A phenylalanine on a helix near the C-terminus, flanked by loops rich in proline and leucine, was the landmark of this site on the target, an ester cyclase from Chloroflexota.

Target sequence: MNPEHNKAVVRRFYEALDANNADALAELVTADWENVDSALPPLRGPEGARALVASLKTAFPDYATTINLLVAEGDRVASYMTHTGTHTGPFSGLPATGKQATITASAIFTLRDGKISQNKVIFDAVGLFRQLGVIPA

Starting nanobody (VHH): EVQLQESGGGLVQAGGSLRLSCAASGSIKNFIYMGWYRQAPGKQREVVAVINEEGKPEYVDSVKGRFTISRDNAKNTVYLQMNSLKPEDTAVYYCNVITSGFSPKAEWGKGTLVTVSS

Here is the predicted structure of the unmutated complex.
Amino acid sequence: MNPEHNKAVVRRFYEALDANNADALAELVTADWENVDSALPPLRGPEGARALVASLKTAFPDYATTINLLVAEGDRVASYMTHTGTHTGPFSGLPATGKQATITASAIFTLRDGKISQNKVIFDAVGLFRQLGVIPA
Amino acid sequence: EVQLQESGGGLVQAGGSLRLSCAASGSIKNFIYMGWYRQAPGKQREVVAVINEEGKPEYVDSVKGRFTISRDNAKNTVYLQMNSLKPEDTAVYYCNVITSGFSPKAEWGKGTLVTVSS
């Protein structure tokens, strides 16, 4: 699988997420897809992808991604993004705050047969919670 | 699953003190903060004080010097010592824990009422 094709799949992942297109996101992931983050229950497969879209767009209907950098090597794509959104819906137990947030994140995507099989994500959670007023400024 | 239970609320005269406790049951792993929040009648819930896993406290300006947050790791309990209470401190006080990760999750207690009479 060539690097440019793998980068295109990752671009489509963010496009589907921003567009609130759960079906498009679900088509981009393998049946055994997982979001690897030790602090969360795993999101798995196409239904996990639908749940990701639903969760983010419920909390931040205007959720949007700017891709700052994509780097492909072998079956992996590294991405560095800026995400923006206004917190107008419930978010994992937090009532809406009405505040806008801008955060940066990085993810390593692993691809198999033109689909995403794994994400590893790191983002600025403390920065997010300060901007939402959940921790003191 | 974590369950949080607040206690220690009540009626107190202005200038008085109260100590709130929040006992956690279940497993708390990989959290960003534990903390205290309050909601006065007709207002949105607001942060009061938080404490991270290393024990570093942070406070909103309106309570600095009057309130102290602390944690007992062995008892899985967080405390809020409230001194020099004012009528504007009257609110339901909620305990909260926020876990880390891509989709952070907040777990809330049921709240304990603090009433400060003038």

All structures and binding effects here were predicted by a model, and none was measured at the bench. Numbering runs sequentially along each chain, with no antibody scheme.

At the outset, binder Tyr33, Tyr37, Val47, Val50 and Val60 cradled the target's tail from Val134 to Pro136, and binder Glu58 formed a salt bridge with target Arg130. In CDR3, Ile98 met the landmark, target Phe129, while Ala106 made a backbone hydrogen bond with target Ser92. Each variant was built on the best binder so far, called the parent sequence.

## Variant 1: Gln59 and Leu102

Glutamine in place of Tyr59, with leucine in place of Phe102, reduced predicted binding. Framework Tyr59 had only grazed target Pro136, and CDR3 Phe102 had brushed target Asp37, Leu40 and Leu56. The variant could not be placed reliably, which such light contacts did not explain.

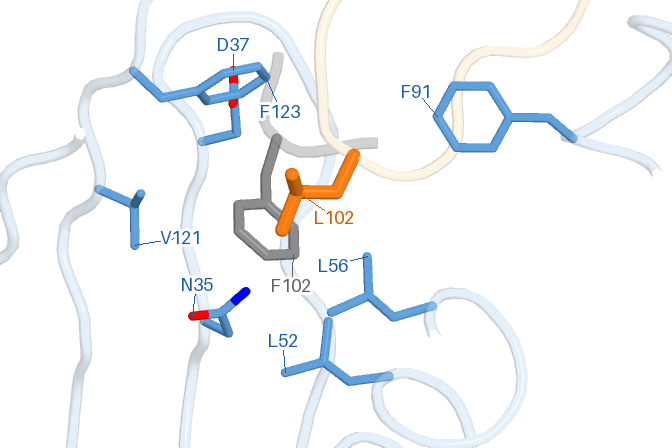
Leucine (orange) in place of binder Phe102 (gray), with target residues in blue, including Asp37, Leu56 and Phe123. Throughout, dashed lines are the polar contacts of just the one model drawn; the text counts only contacts that most of the models share.

## Variant 2: Tyr50 and Arg102

Tyrosine in place of Val50 and arginine in place of Phe102 were predicted to be strongly deleterious. No dependable binding mode emerged. Val50, in CDR2, had rested against target Ile135 and Pro136, where a ring may not have fitted, though the new charge could also have contributed.

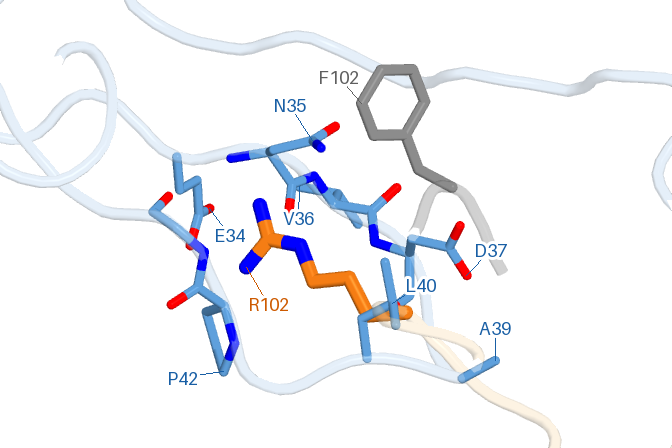
Arginine in place of binder Phe102, overlaid on the earlier pose, with target Glu34, Asp37 and Leu40.

## Variant 3: Trp50 and Tyr102

With tryptophan in place of Val50 and tyrosine in place of Phe102, the nanobody underperformed badly in silico. Its placement was again uncertain. Since tyrosine added only a hydroxyl, crowding of the target's tail by tryptophan seemed the likelier cause.

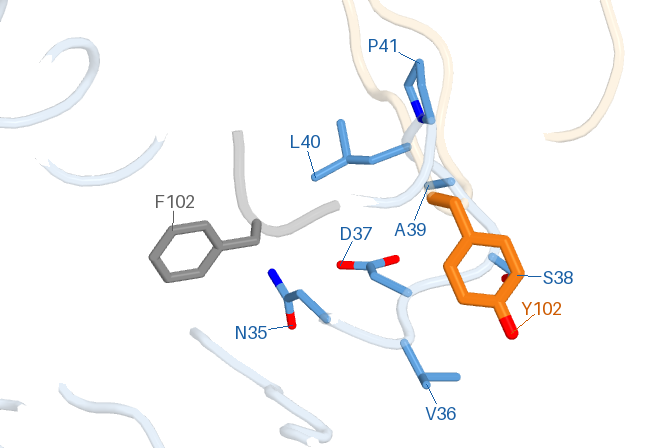
Tyrosine in place of binder Phe102, overlaid on the earlier pose, with target Asn35 through Pro41.

## Variant 4: Gln33 and Asp58

Predicted binding fell sharply with glutamine in place of Tyr33 and aspartate in place of Glu58. No trustworthy complex was available to inspect. Losing the CDR1 ring may have uncovered target Ile135, and the shorter CDR2 acid may have struggled to reach target Arg130.

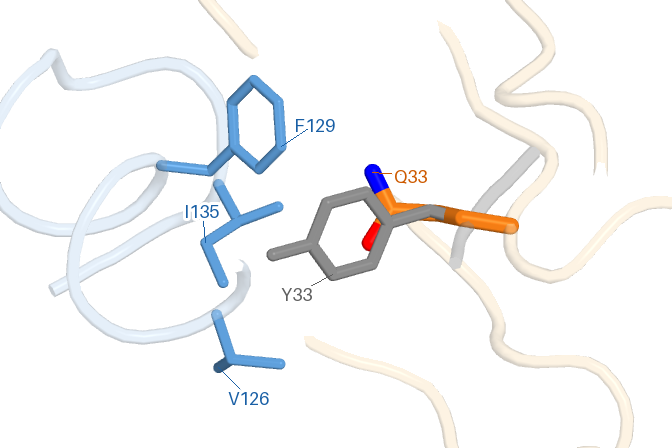
Glutamine in place of binder Tyr33, overlaid on the earlier pose, with target Val126, Phe129 and Ile135.

## Variant 5: Thr103 and Val106

Threonine in place of Ser103 and valine in place of Ala106, both in CDR3, were predicted to be neutral. Thr103 stayed peripheral, while Val106 kept the backbone bond to target Ser92 but lost alanine's contact with target Leu94. The starting design remained the parent sequence.

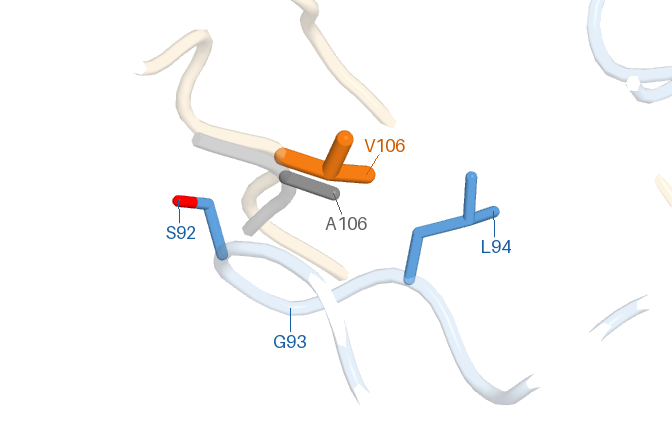
Valine in place of binder Ala106, with target Ser92, Gly93 and Leu94.

## Variant 6: Ile34 and Phe106

The modelled interface improved with isoleucine in place of Met34 and phenylalanine in place of Ala106, and both were carried forward. Where alanine had packed against target Leu94, the ring also reached Gly93, Phe129 and Val134, with the Ser92 backbone bond intact. Filling this hydrophobic patch probably drove the gain. Binder position 34 made no lasting target contact in either form, although an indirect effect remained possible.

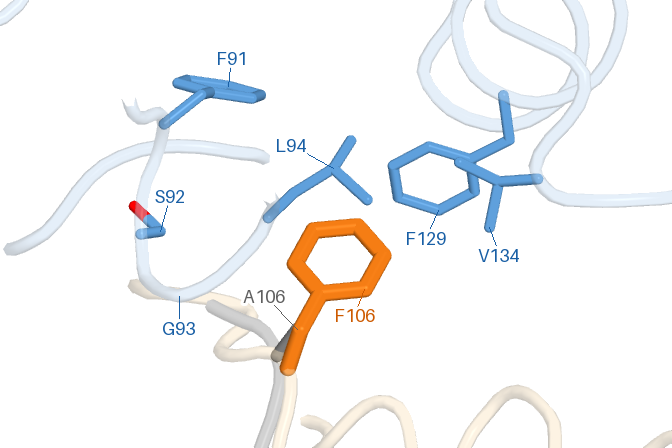
Phenylalanine in place of binder Ala106, with target Phe91 through Leu94, Phe129 and Val134.

## Variant 7: Ser33 and Ile59

Serine in place of Tyr33, paired with isoleucine in place of Tyr59, was expected to hurt. Ser33 still touched target Ile135 and gained a hydrogen bond to the Val134 backbone, while Ile59 had no steady partner. However, the nanobody shifted: its Tyr37 lost the bond to target Val134, and its Val47 left Val134 and Ile135. New contacts elsewhere, including binder Arg45 against target Pro95, apparently did not compensate.

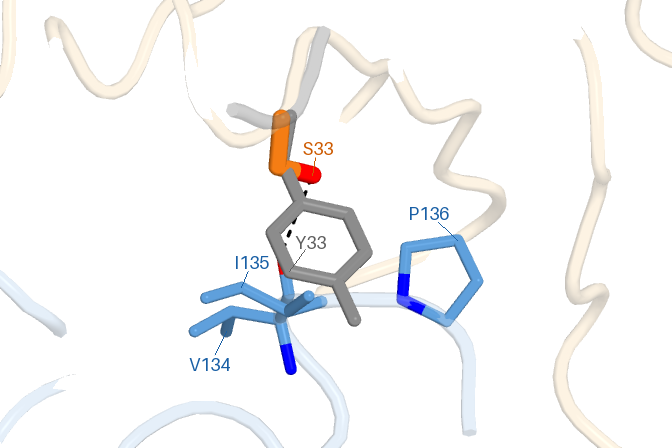
Serine in place of binder Tyr33, with the old binder overlaid on the new pose beside target Val134, Ile135 and Pro136.

## Variant 8: Phe103 and Ile104

A variant with phenylalanine in place of Ser103 and isoleucine in place of Pro104 outperformed the parent sequence in silico and replaced it. Both original residues had hardly reached the target. Phe103 now lay against target Ser38, Leu40 and Pro41, while Ile104 met target Ser38, Phe123 and Phe129 and hydrogen-bonded through its backbone to Ser38 and Ser92. Isoleucine plausibly suited those aromatic rings, and it offered a backbone NH that proline lacks.

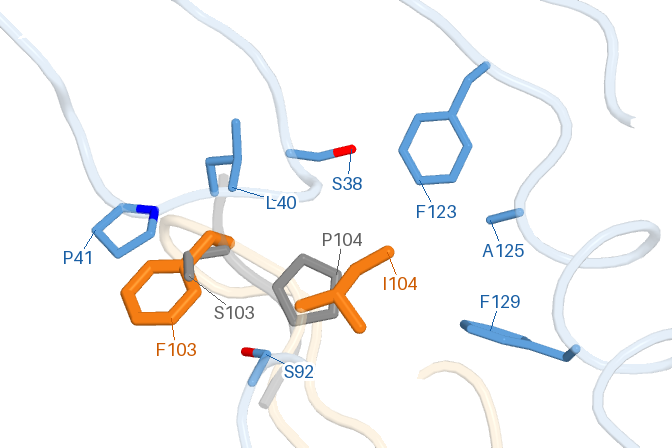
Isoleucine in place of binder Pro104 and phenylalanine in place of Ser103, with target Ser38, Pro41, Phe123 and Phe129.

## Variant 9: Val103 and Pro104

Valine in place of Phe103 and proline in place of Ile104 left predicted binding essentially unchanged, and neither was kept. In a shifted pose, Val103 found target Ser55 and Leu56, Pro104 met target Phe91 and Phe129, and binder Phe102 engaged target Asp37, Leu56 and Phe123. This alternative arrangement seemed to offset the lost bond to target Ser38.

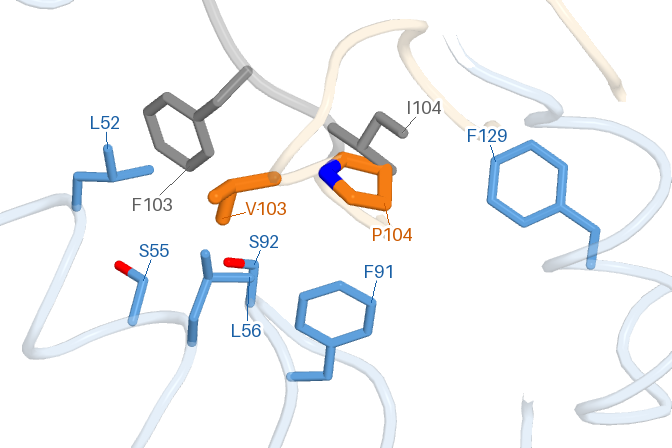
Valine in place of binder Phe103 and proline in place of Ile104, with the old binder overlaid on the new pose beside target Ser55, Leu56, Phe91 and Phe129.

## Variant 10: Leu50 and Met103

With leucine in place of Val50 and methionine in place of Phe103, the modelled interface deteriorated severely. Leu50 kept valine's partners, but Met103 held only target Pro41, and binder Ile32, Tyr33 and Ile98 all lost contact with target Phe129. Even a modestly larger residue at 50 may have nudged the nanobody off the helix.

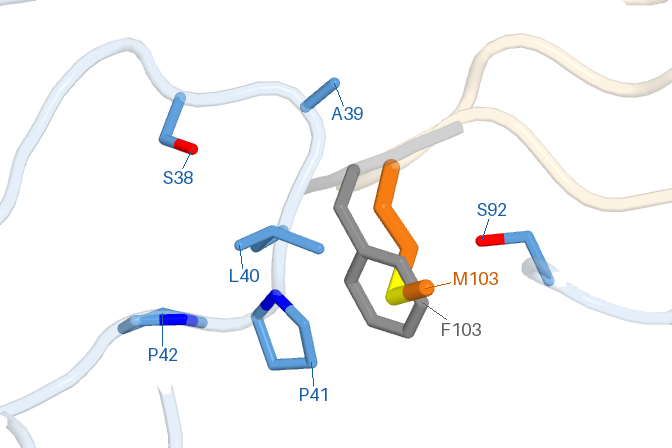
Methionine in place of binder Phe103, with target Ser38 through Pro42 and Ser92.

## Variant 11: Val98 and Leu103

Valine in place of Ile98 plus leucine in place of Phe103 was predicted to be deleterious. Val98 still reached target Phe129, but binder Leu103 and Phe102 settled on target Leu43, and binder Ile104 lost its backbone bond to target Ser38. This suggested a less favorable path for CDR3.

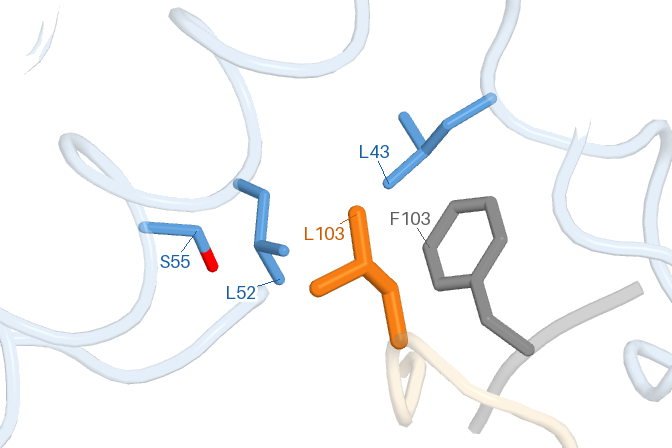
Leucine in place of binder Phe103, with the old binder overlaid on the new pose beside target Leu43, Leu52 and Ser55.

## Variant 12: Ser103 and Met106

Predicted binding was reduced by serine in place of Phe103 together with methionine in place of Phe106. Met106 retained target Ser92, Leu94 and Val134 but gave up Phe91, Gly93 and Phe129, suggesting that a flexible chain covered the patch less well than a ring. Ser103 still met target Leu40 and Pro41, while binder Ile104 lost target Phe123 and the Ser38 bond.

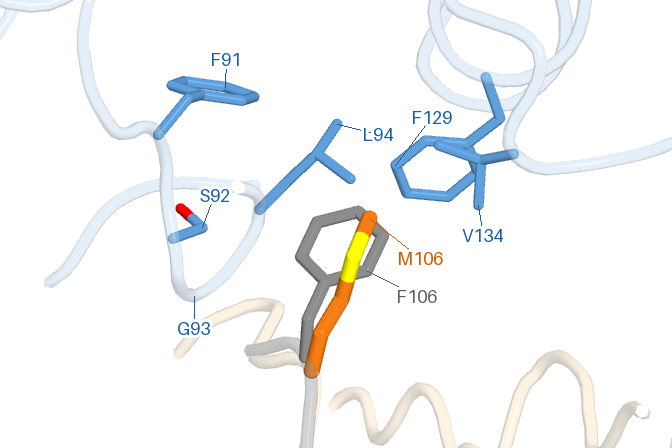
Methionine in place of binder Phe106, with target Phe91, Leu94, Phe129 and Val134.

## Variant 13: His33 and Ser104

Histidine in place of Tyr33 and serine in place of Ile104 were expected to hurt considerably. His33 kept target Ile135 but lost Phe129, and Ser104 preserved only the backbone bond to target Ser92. The pose moved, and binder Phe106 parted from target Val134. Both replacements were smaller and more polar, probably a poor match for this oily surface.

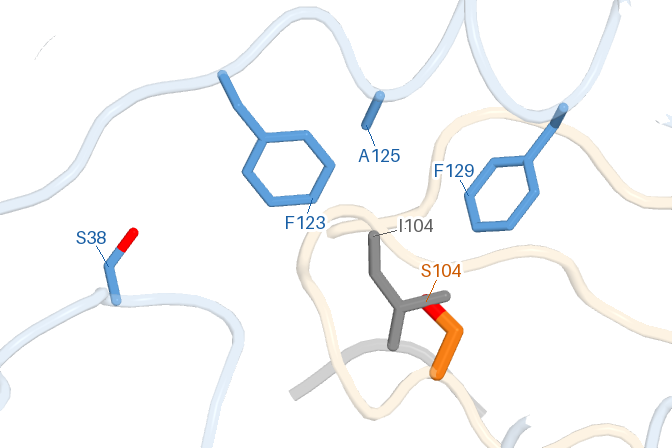
Serine in place of binder Ile104, with target Ser38, Phe123, Ala125 and Phe129.

## Variant 14: Tyr98 and Val103

Carrying tyrosine in place of Ile98 and valine in place of Phe103, this variant underperformed by a wide margin in silico. Tyr98 contacted target Phe129 while binder Ile32 and Tyr33 lost it, as though the larger ring had displaced them. Val103 merely skimmed target Ala39 and Pro41, and the backbone bond from binder Ile104 moved from target Ser38 to Ala39.

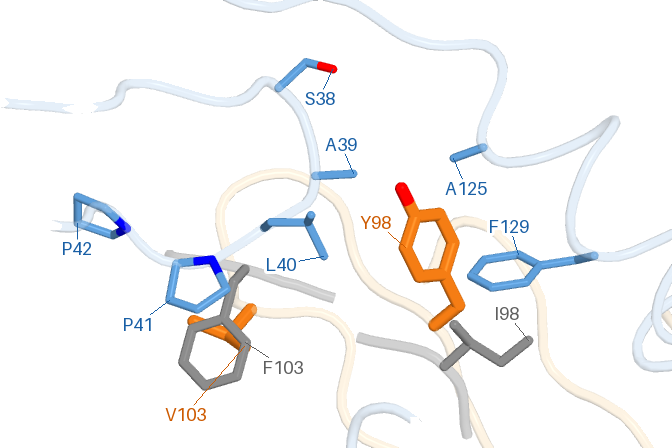
Valine in place of binder Phe103 and tyrosine in place of Ile98, with target Ala39, Pro41 and Phe129.

## Variant 15: Arg59 and Tyr105

The modelled interface deteriorated with arginine in place of Tyr59 and tyrosine in place of Lys105. Arg59 stayed at the fringe of target Pro136. In CDR3, Tyr105 leaned on target Ser92 and Gly93, where lysine had only brushed Ser92, but binder Ile104 lost its bond to target Ser38. The extra packing may have come at the expense of loop geometry.

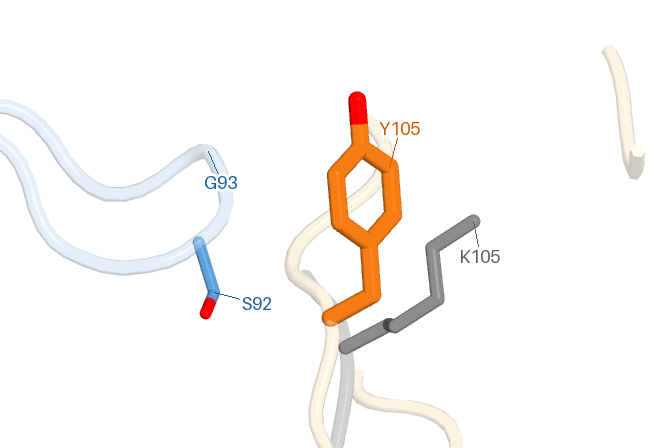
Tyrosine in place of binder Lys105, with target Ser92 and Gly93.

## Variant 16: Leu32 and Ala103

Leucine in place of Ile32 and alanine in place of Phe103 were predicted to be neutral, so the parent sequence stood. Leu32 preserved the CDR1 contact with target Phe129, Ala103 still reached target Leu40 and Pro41, and binder Ile104 added target Ala39. The ring at 103 therefore looked dispensable.

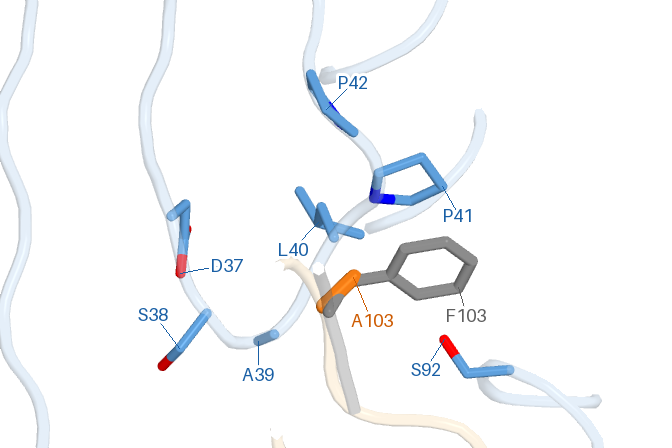
Alanine in place of binder Phe103, with target Asp37 through Pro42 and Ser92.

## Variant 17: Pro102 and Gly103

Proline in place of Phe102 and glycine in place of Phe103 improved predicted binding, and both entered the parent sequence. Pro102 only grazed target Pro41 and Pro42, and Gly103 traded the ring's packing for glancing contacts. Their neighbor Ile104, however, gained packing and a backbone hydrogen bond with target Ala39. Proline followed by glycine often favors a tight turn, which may have presented Ile104 better. The bond alone was an insufficient explanation, since variant 14 also had it.

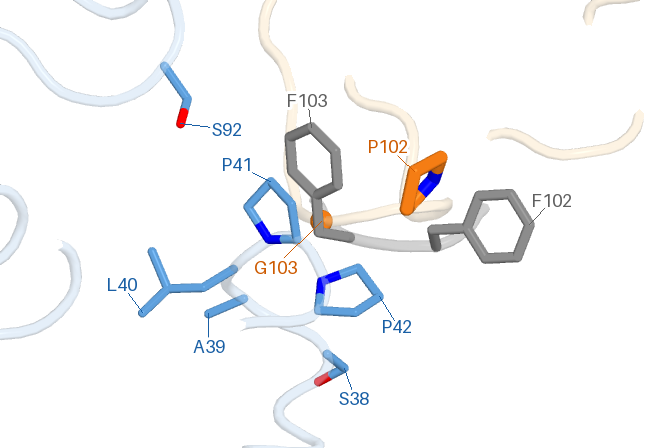
Glycine in place of binder Phe103 and proline in place of Phe102, with target Ser38 through Pro42 and Ser92.

## Variant 18: Asp30 and Arg105

With aspartate in place of Asn30 and arginine in place of Lys105, predicted binding was about unchanged, and neither substitution was retained. Position 30 in CDR1 had no persistent target contact before or after, and arginine, like lysine, only skimmed target Ser92.

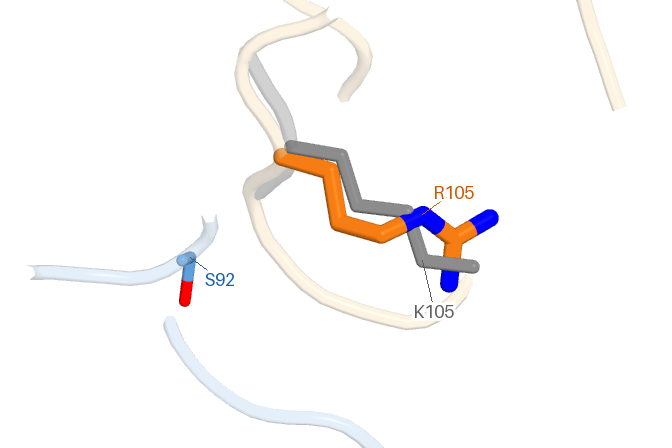
Arginine in place of binder Lys105, with target Ser92.

## What the predictions favored

The best design was variant 17, which far outperformed the starting nanobody in silico. It carried Ile34, Pro102, Gly103, Ile104 and Phe106.

Final sequence: EVQLQESGGGLVQAGGSLRLSCAASGSIKNFIYIGWYRQAPGKQREVVAVINEEGKPEYVDSVKGRFTISRDNAKNTVYLQMNSLKPEDTAVYYCNVITSGPGIKFEWGKGTLVTVSS

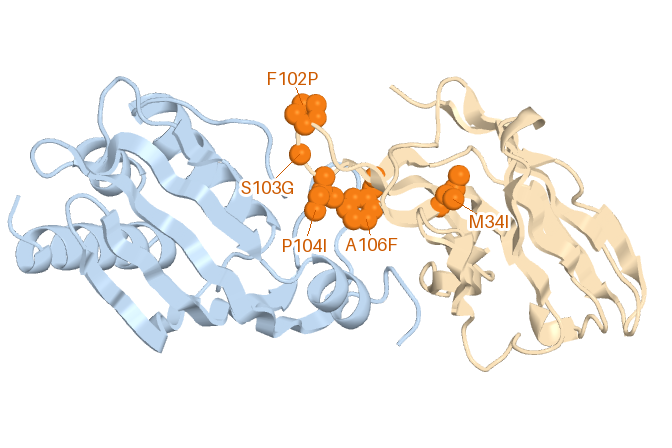
The whole final complex, with the target pale blue, the binder pale orange and side chains that differ from the start as orange spheres.

The predictions favored hydrophobic cover around target Phe129, supplied by binder Ile32, Tyr33, Ile98, Ile104 and Phe106. An aromatic ring at 106 spanned from that residue to target Phe91, Leu94 and Val134, and a branched aliphatic chain at 104 reached target Phe123. Backbone hydrogen bonds tied these two positions to target Ala39 and Ser92. At binder 102 and 103, proline and glycine fared best, apparently because loop shape mattered more than bulk.

The favored design also kept its original hold on the target's tail, using compact valines at 47, 50 and 60 and a hydrogen bond from Tyr37. Binder Glu58 still paired with target Arg130, and binder Trp108 with the backbone of target Gly93.

The changes to avoid in the binder, by these predictions, were larger residues at 50 or 98, smaller polar ones at 33, and serine at 104. Every variant that replaced Tyr59 also lost ground, for reasons its faint contact did not reveal. Because all substitutions came in pairs, these preferences for single positions remained inferences.